The target is a VapC toxin family PIN domain ribonuclease from Cytophagia.

Target sequence: MSARFEINGVELVVDTNVLINLAEGKPGLDQYVNGNRLYVSSITEIELLGWYKITKEQVAFFTLLLSDCKIVGLKSEVKKLAIGLKQKQKVRLPDAIIAATSLYLDLPLVTYDSGFEKIKNENLILLS

Starting nanobody (both chains are numbered sequentially): QVQLVESGGGLVQAGGSLRLSCAASGFTFSYAHIGWYRQAPGKEREFVAAISWRSGSTYYADSVKGRFTISRDNAKNTVYLQMNSLKPEDTAVYYCAVSRISSGGMHNFETYWGQGTQVTVSS

The two are predicted to dock like this:
């Protein structure tokens, strides 16, 4: 169900699924994150653009979608955090990097994936 | 019922300018991208330019960078393509299009096309 609290003027890390649902026009989601600065990991950039059958239309679409976000690279600090996360619990590499990006920036991570709950992150916003 | 109506095409001499408009209706896509494509006789349709409805961010094909400018007016639900320094190679039918991600995964696109407007650039 829709959020009860408007989050305006804040900065959020979103994972690939949230960005895709925004691009699909999922009802209620835009209001939740609208007016906020969105950050994504370079993992999301790779996931969107790195398809071997990708068309020129799709490249243009995803490039524009990503241009609405701030892309965070796999910096040394993010890499160190991601390594630590994988040492502490079983987590897939893309999820570790996305969670590490949230931790590095000290910004909320917005996701539909309940698998992130096992990672210690007090800034987790789990959507249903 | 997405509807896209192009206008502004015509005949122009090389080096001239034209401004195309695309009036869009029947969609509520907060993250829709509206673009221009063109098709010359005997050639495949090619991407020209696109703009994000939400942010106004733009993306251009290499062949038109620096000569064409895409812009939007959200209040009028209209997208514009300002075409400067036109060349005979720009002669084509220009189509407005809206793309969205459809259900079934991020690689499943739906694209809605207008009817097209002819641009002819004489030497």
């Amino acid at each position: 169900m829709s959020a009860r609290f408007e989050i305006n003027g804040v900065e959020l890390v979103v994972d690939t699924n949230v960005l895709i649902n925004l691009a699909e026009g999922k009802p209620g989601l835009d209001q939740y994150v609208n007016g906020n600065r969105l950050y994504v990991s370079s993992i999301t950039e790779i996931e969107l653009l790195g398809w071997y059958k990708i068309t020129k239309e799709q490249v243009a679409f995803f490039t524009l979608l990503l241009s609405d976000c701030k892309i965070v690279g796999l910096k040394s600090e993010v890499k160190k955090l991601a390594i630590g996360l994988k040492q502490k619990q079983k987590v897939r590499l893309p999820d570790a990097i996305i969670a590490a990006t949230s931790l590095y920036l000290d910004l909320p991570l917005v996701t539909y994936d309940s698998g992130f709950e096992k990672i210690k992150n007090e800034n987790l916003i789990l959507l249903s | 019922q997405v509807q896209l109506v192009e206008s502004g095409g015509g005949l122009v001499q090389a080096g001239g300018s034209l401004r195309l408009s695309c009036a869009a209706s029947g969609f509520t896509f907060s993250y829709a991208h509206i673009g221009w494509y063109r098709q010359a006789p005997g050639k495949e349709r090619e991407f020209v330019a696109a703009i994000s409805w939400r942010s106004g961010s733009t993306y251009y094909a290499d062949s038109v960078k620096g000569r064409f400018t895409i812009s939007r007016d959200n209040a009028k639900n209209t997208v514009y393509l300002q075409m400067n320094s036109l060349k005979p190679e720009d002669t084509a039918v220009y189509y407005c299009a809206v793309s969205r991600i459809s259900s079934g995964g991020m690689h499943n696109f739906e694209t809605y096309w207008g009817q097209g407007t002819q641009v002819t650039v004489s030497s």

All structures and binding outcomes here are computed predictions, not measurements.

## T58M + I101R

The binder's Thr58 grazes the target's Leu64, while Ile101 in CDR3 packs against target Ile20, Ala23, Glu24, Phe61 and Phe62. The variant is predicted to bind more weakly than its parent, the starting design. Met58 remains peripheral, and Arg101 forms a salt bridge with Glu24 but loses Phe62. A long, charged side chain may suit this largely nonpolar patch poorly.

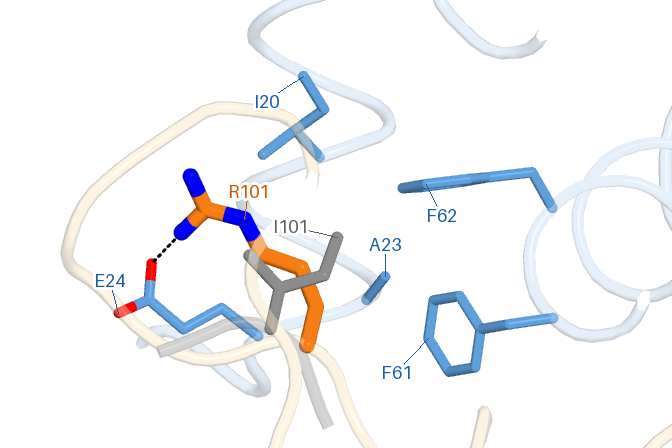
I101R beside target Ile20, Ala23, Glu24, Phe61 and Phe62, with the old side chain gray, the new one orange and target residues blue. Here and below, any dashes link polar atoms that lie close in one sampled model; a bond that most other predictions lack is treated as absent in the text.

## S55G + F109W

Binder Ser55 hydrogen-bonds to target Asp68, and Phe109 lies against target Gln58, Phe61 and Phe62. Weaker binding is predicted, so the parent stays. Trp109 has the same partners, but Gly55 has no hydroxyl to offer Asp68, a plausible source of the loss.

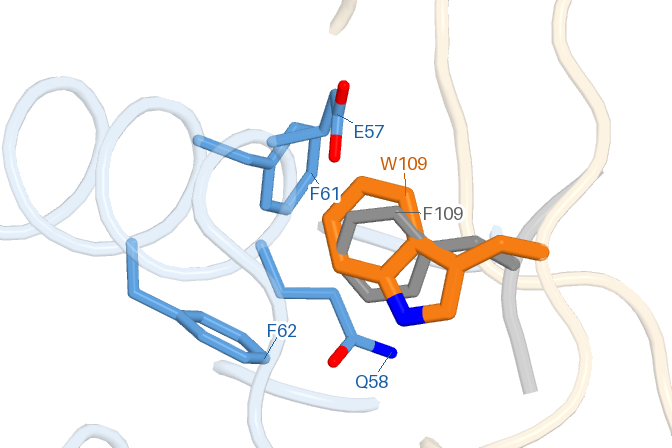
F109W with target Glu57, Gln58, Phe61 and Phe62.

## S57Y

Ser57 in the binder's CDR2 hydrogen-bonds to target Ser67. Predicted binding is essentially unchanged, and the edit is dropped. Tyr57 trades that bond for packing against target Leu64 and Ser67, apparently an even exchange.

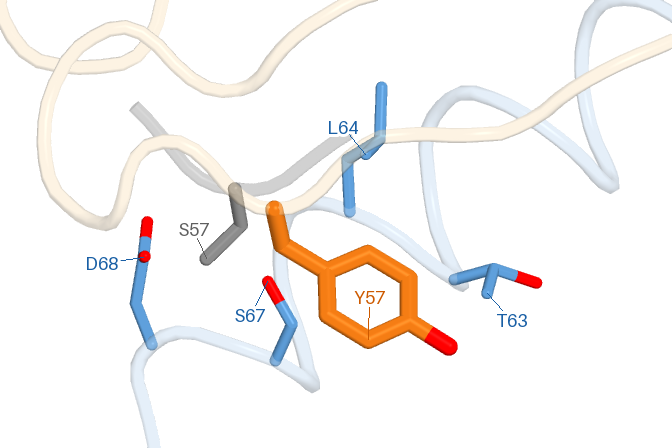
S57Y with target Thr63, Leu64, Ser67 and Asp68.

## S57N + F109L

Binder Ser57 has its bond to target Ser67, and Phe109 contacts target Gln58, Phe61 and Phe62. This variant is predicted to bind more tightly and becomes the parent. Asn57 hydrogen-bonds to Ser67, including its backbone, and to target Asp68, while Leu109 exchanges Phe62 for target Glu57. An amide that both donates and accepts bonds plausibly suits this polar spot, though either edit could be responsible.

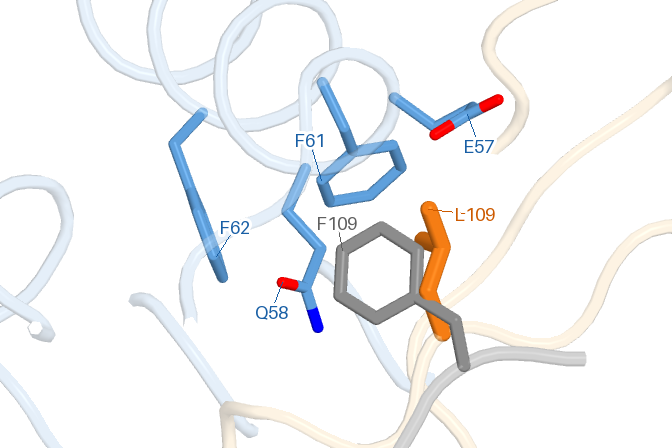
F109L with target Glu57, Gln58, Phe61 and Phe62.

## T58I + S99R

The binder's Thr58 brushes target Leu64, and Ser99 rests on target Phe61. The pair is predicted to bind more weakly and is discarded. Ile58 adds no contact. Arg99 makes a salt bridge with target Glu57, but binder framework residues Tyr37 and Phe47 lose target Glu57 and Ala60, suggesting that its bulk displaces them.

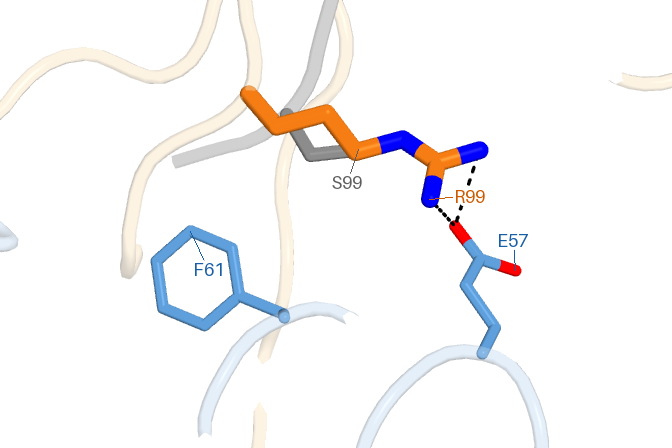
S99R with target Glu57 and Phe61.

## A50D + S103V

Binder Ala50 sits at the edge of target Leu64, and Ser103 makes a backbone hydrogen bond to target Glu24. The model predicts much weaker binding, and the parent stands. Val103 loses that bond, Asp50 presses on Leu64, and binder Tyr37, Phe47 and Tyr59 all lose contacts. Placing a carboxylate against leucine is probably costly.

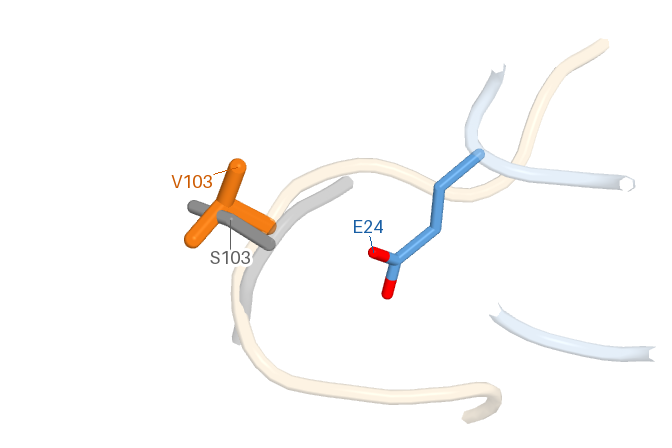
S103V with target Glu24.

## I101T

Binder Ile101 packs against target Ala23, Glu24, Phe61 and Phe62 and shares a backbone hydrogen bond with Ala23. With threonine, the design is predicted to bind more tightly and becomes the new parent. Thr101 keeps the Ala23 bond and both phenylalanines, and adds hydrogen bonds to the backbone of target Ile20 and Glu24. Its branched shape likely preserves packing while its hydroxyl satisfies nearby polar atoms.

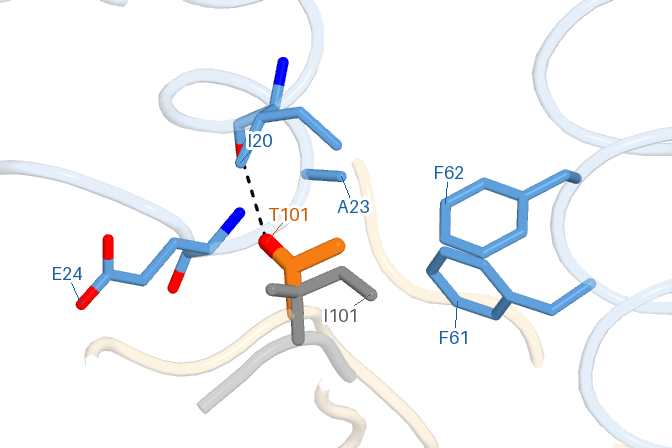
I101T with target Ile20, Ala23, Glu24, Phe61 and Phe62.

## I51N + Y59E

The binder's Ile51 makes only glancing contact with target Leu64, while Tyr59 covers target Ala60 and Thr63. The variant is predicted to bind far more weakly and is set aside. No reliable bound arrangement emerges, so its contacts are unknown. Losing the aromatic cover could matter, as could making the usually buried position 51 polar.

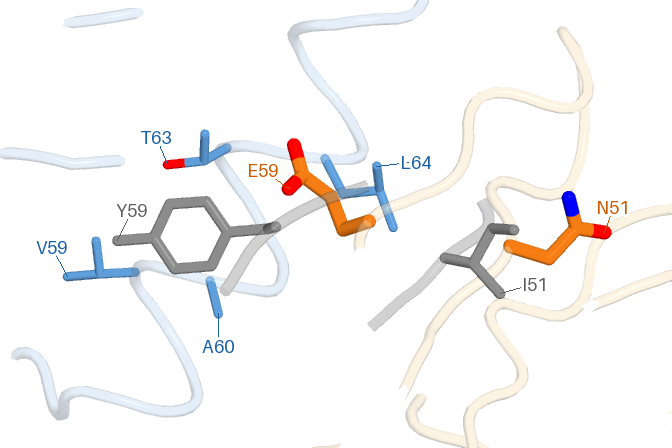
Y59E and I51N with target Val59, Ala60, Thr63 and Leu64.

## T101W + H107W

Binder Thr101 bonds to the target backbone at Ile20, Ala23 and Glu24. Binder His107 hydrogen-bonds to target Glu47, Leu48 and Gln58 and packs against Trp51 and Phe62. Predicted binding is much weaker, so neither edit is kept. Both positions lose their hydrogen bonds, and Trp107 retains only Trp51. Two indoles seem too bulky for this closely fitted loop.

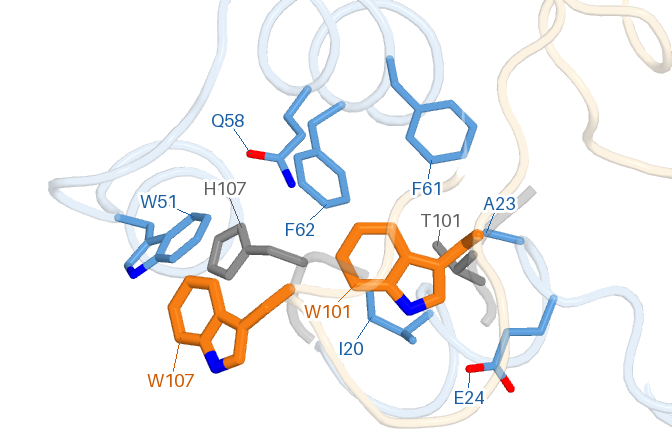
T101W and H107W with target Ile20, Ala23, Glu24, Trp51, Gln58, Phe61 and Phe62.

## F29E + Y31F

In the binder's CDR1, Phe29 has no lasting target contact and Tyr31 touches target Leu22. The variant is predicted to bind more tightly, and both edits are carried forward. Glu29 stays off the interface, while Phe31 contacts target Leu22, Val33, Leu38, Leu65 and Asp68. Shedding the hydroxyl may let the ring settle into this hydrophobic pocket, although Glu29 could help by reshaping the loop.

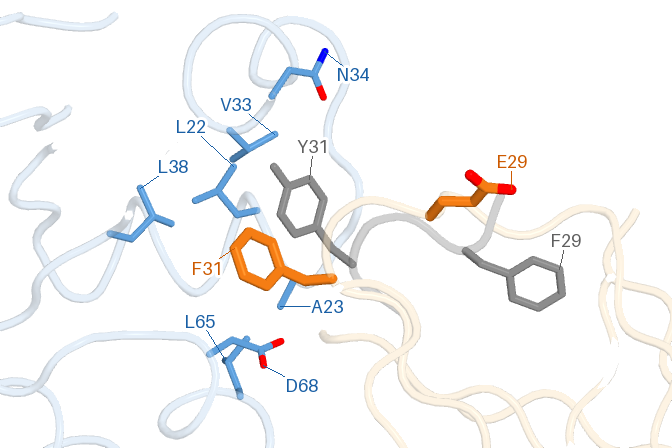
Y31F and F29E with target Leu22, Ala23, Val33, Asn34, Leu38, Leu65 and Asp68.

## H33S

Binder His33 lies across target Phe61, Leu64 and Leu65. Serine leaves predicted binding about level and is not adopted. Ser33 reaches only Phe61, but new contacts elsewhere, including binder Phe31 with target Ala23, may compensate.

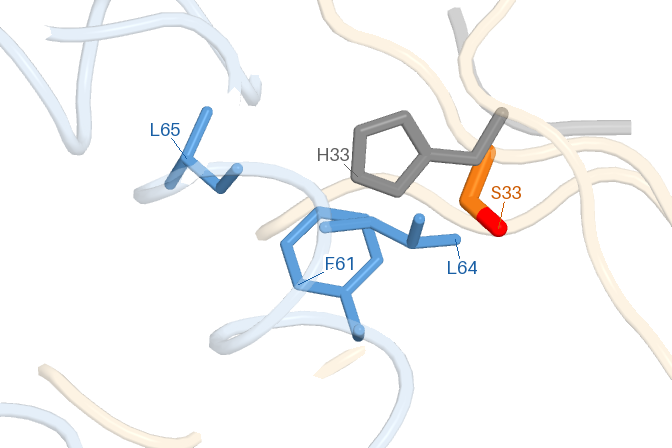
H33S with target Phe61, Leu64 and Leu65.

## S52F + M106Y

Binder Ser52 touches target Leu64 and hydrogen-bonds to Asp68, while Met106 nestles among target Thr16, Ile20, Glu47 and Leu48. This pair is predicted to bind more weakly, leaving the parent in place. Phe52 packs against target Leu64, Leu65 and Asp68 without the hydrogen bond, and Tyr106 merely grazes target Trp51. The binder shifts, perhaps to accommodate the added bulk, and its Phe31 loses target Leu22 and Leu38.

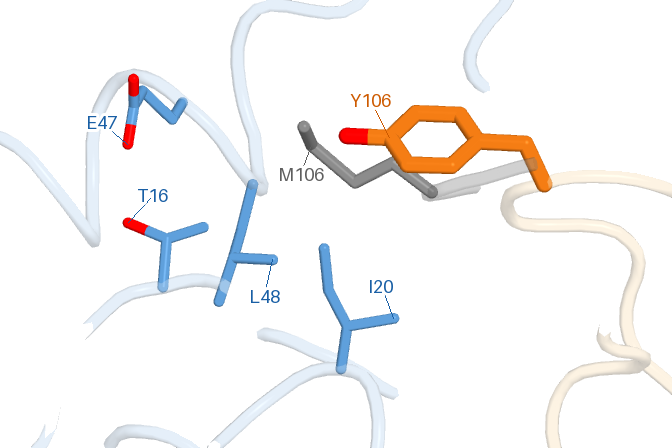
M106Y with target Thr16, Ile20, Glu47 and Leu48.

## A50V + S102R

Binder Ala50 and Ser102 lightly touch target Leu64 and Glu24, respectively. The prediction is weaker binding, and both edits are dropped. Val50 packs on Leu64, Arg102 stays marginal, and binder Asn57 loses its packing against target Ser67. These small changes do not clearly explain the result.

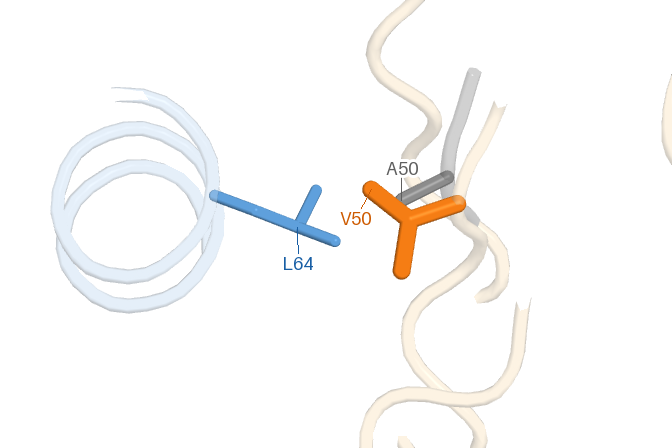
A50V with target Leu64.

## T101N + S102Y

Binder Thr101 packs and hydrogen-bonds around target Ile20, Ala23 and Glu24, while Ser102 skims Glu24. The variant is predicted to bind far more weakly and is rejected. Both new residues make only slight contact with Glu24. Losing the Thr101 network is the likely cost, whether because asparagine fits poorly or because tyrosine moves the loop.

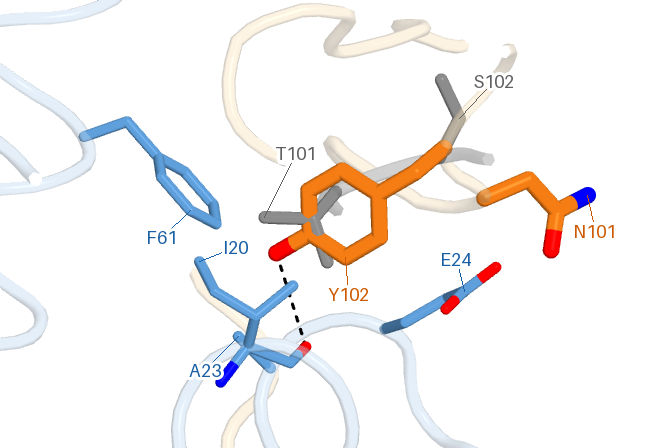
T101N and S102Y with target Ile20, Ala23, Glu24 and Phe61, the old binder laid onto the new pose.

## H33I + M106Y

Binder His33 contacts target Phe61, Leu64 and Leu65, and Met106 contacts target Thr16, Ile20, Glu47 and Leu48. Predicted binding hardly changes, so the parent is retained. Ile33 keeps Phe61 and Leu64, and Tyr106 keeps all of methionine's partners. Tyrosine can evidently fit here, which points to S52F as the likelier problem in the earlier pair.

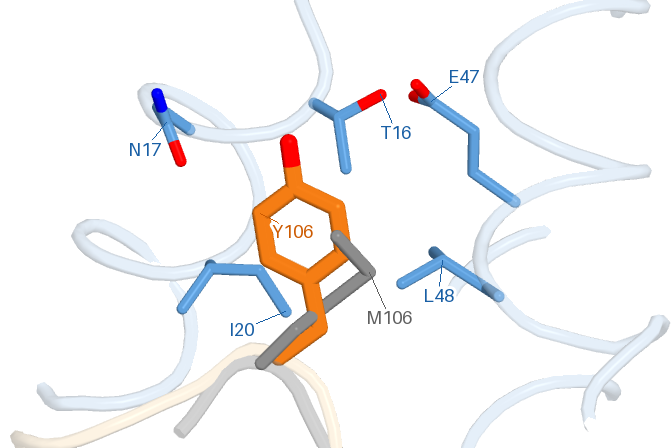
M106Y with target Thr16, Asn17, Ile20, Glu47 and Leu48.

## R100K

Binder Arg100 packs against target Glu24 and hydrogen-bonds to its backbone. The variant is predicted to bind about as tightly as the parent, which stays. Lys100 keeps the charge but only brushes target Ala23, Glu24 and Phe61, so arginine's specific contacts appear dispensable.

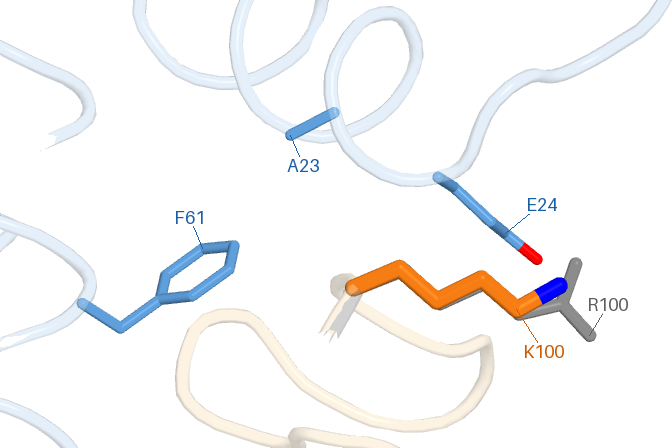
R100K with target Ala23, Glu24 and Phe61.

## A50L

Binder Ala50 has only slight contact with target Leu64. Leucine makes no clear difference to predicted binding and is not kept. Leu50 packs against target Ala60 and Leu64, a gain perhaps offset as binder Asn57 loses packing against target Ser67.

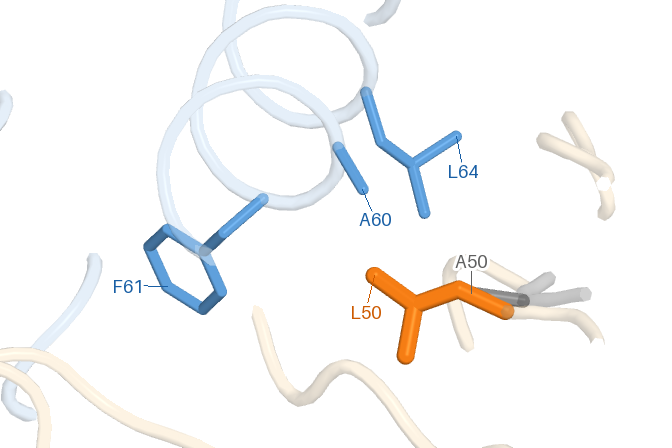
A50L with target Ala60, Phe61 and Leu64.

## What the target wants

The best design carries F29E + Y31F + S57N + I101T + F109L and is predicted to bind far more tightly than the start, with a confidently modelled interface.

Final sequence: QVQLVESGGGLVQAGGSLRLSCAASGFTESFAHIGWYRQAPGKEREFVAAISWRSGNTYYADSVKGRFTISRDNAKNTVYLQMNSLKPEDTAVYYCAVSRTSSGGMHNLETYWGQGTQVTVSS

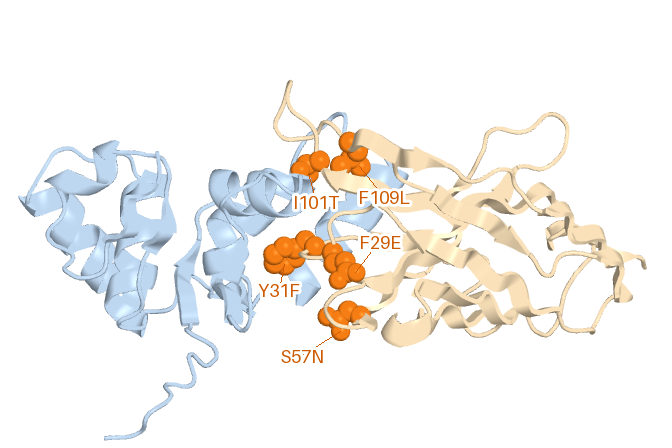
The final complex, target pale blue and binder pale orange, with side chains that differ from the start as orange spheres.

The predictions favor a compact, branched hydroxyl side chain at binder position 101, where threonine bonds to the target backbone while packing against target Phe61 and Phe62. Nearby, the binder's His107 adds backbone bonds and Leu109 supplies nonpolar packing. Binder position 31 appears to suit phenylalanine, facing target Leu22, Val33, Leu38 and Leu65. Opposite target Ser67 and Asp68, the favored design has small hydrogen-bonding residues, Ser52, Ser55 and Asn57, with its Tyr59 covering target Ala60 and Thr63.

Binder positions 33, 100 and 106 tolerate some change, and position 50 accepts leucine. The predictions argue against bulk at 52, 99, 101 and 107, acidic residues at 50 and 59, and arginines whose salt bridges come at the expense of packing. These cautions rest on paired edits, so they are less certain than the preference for Thr101.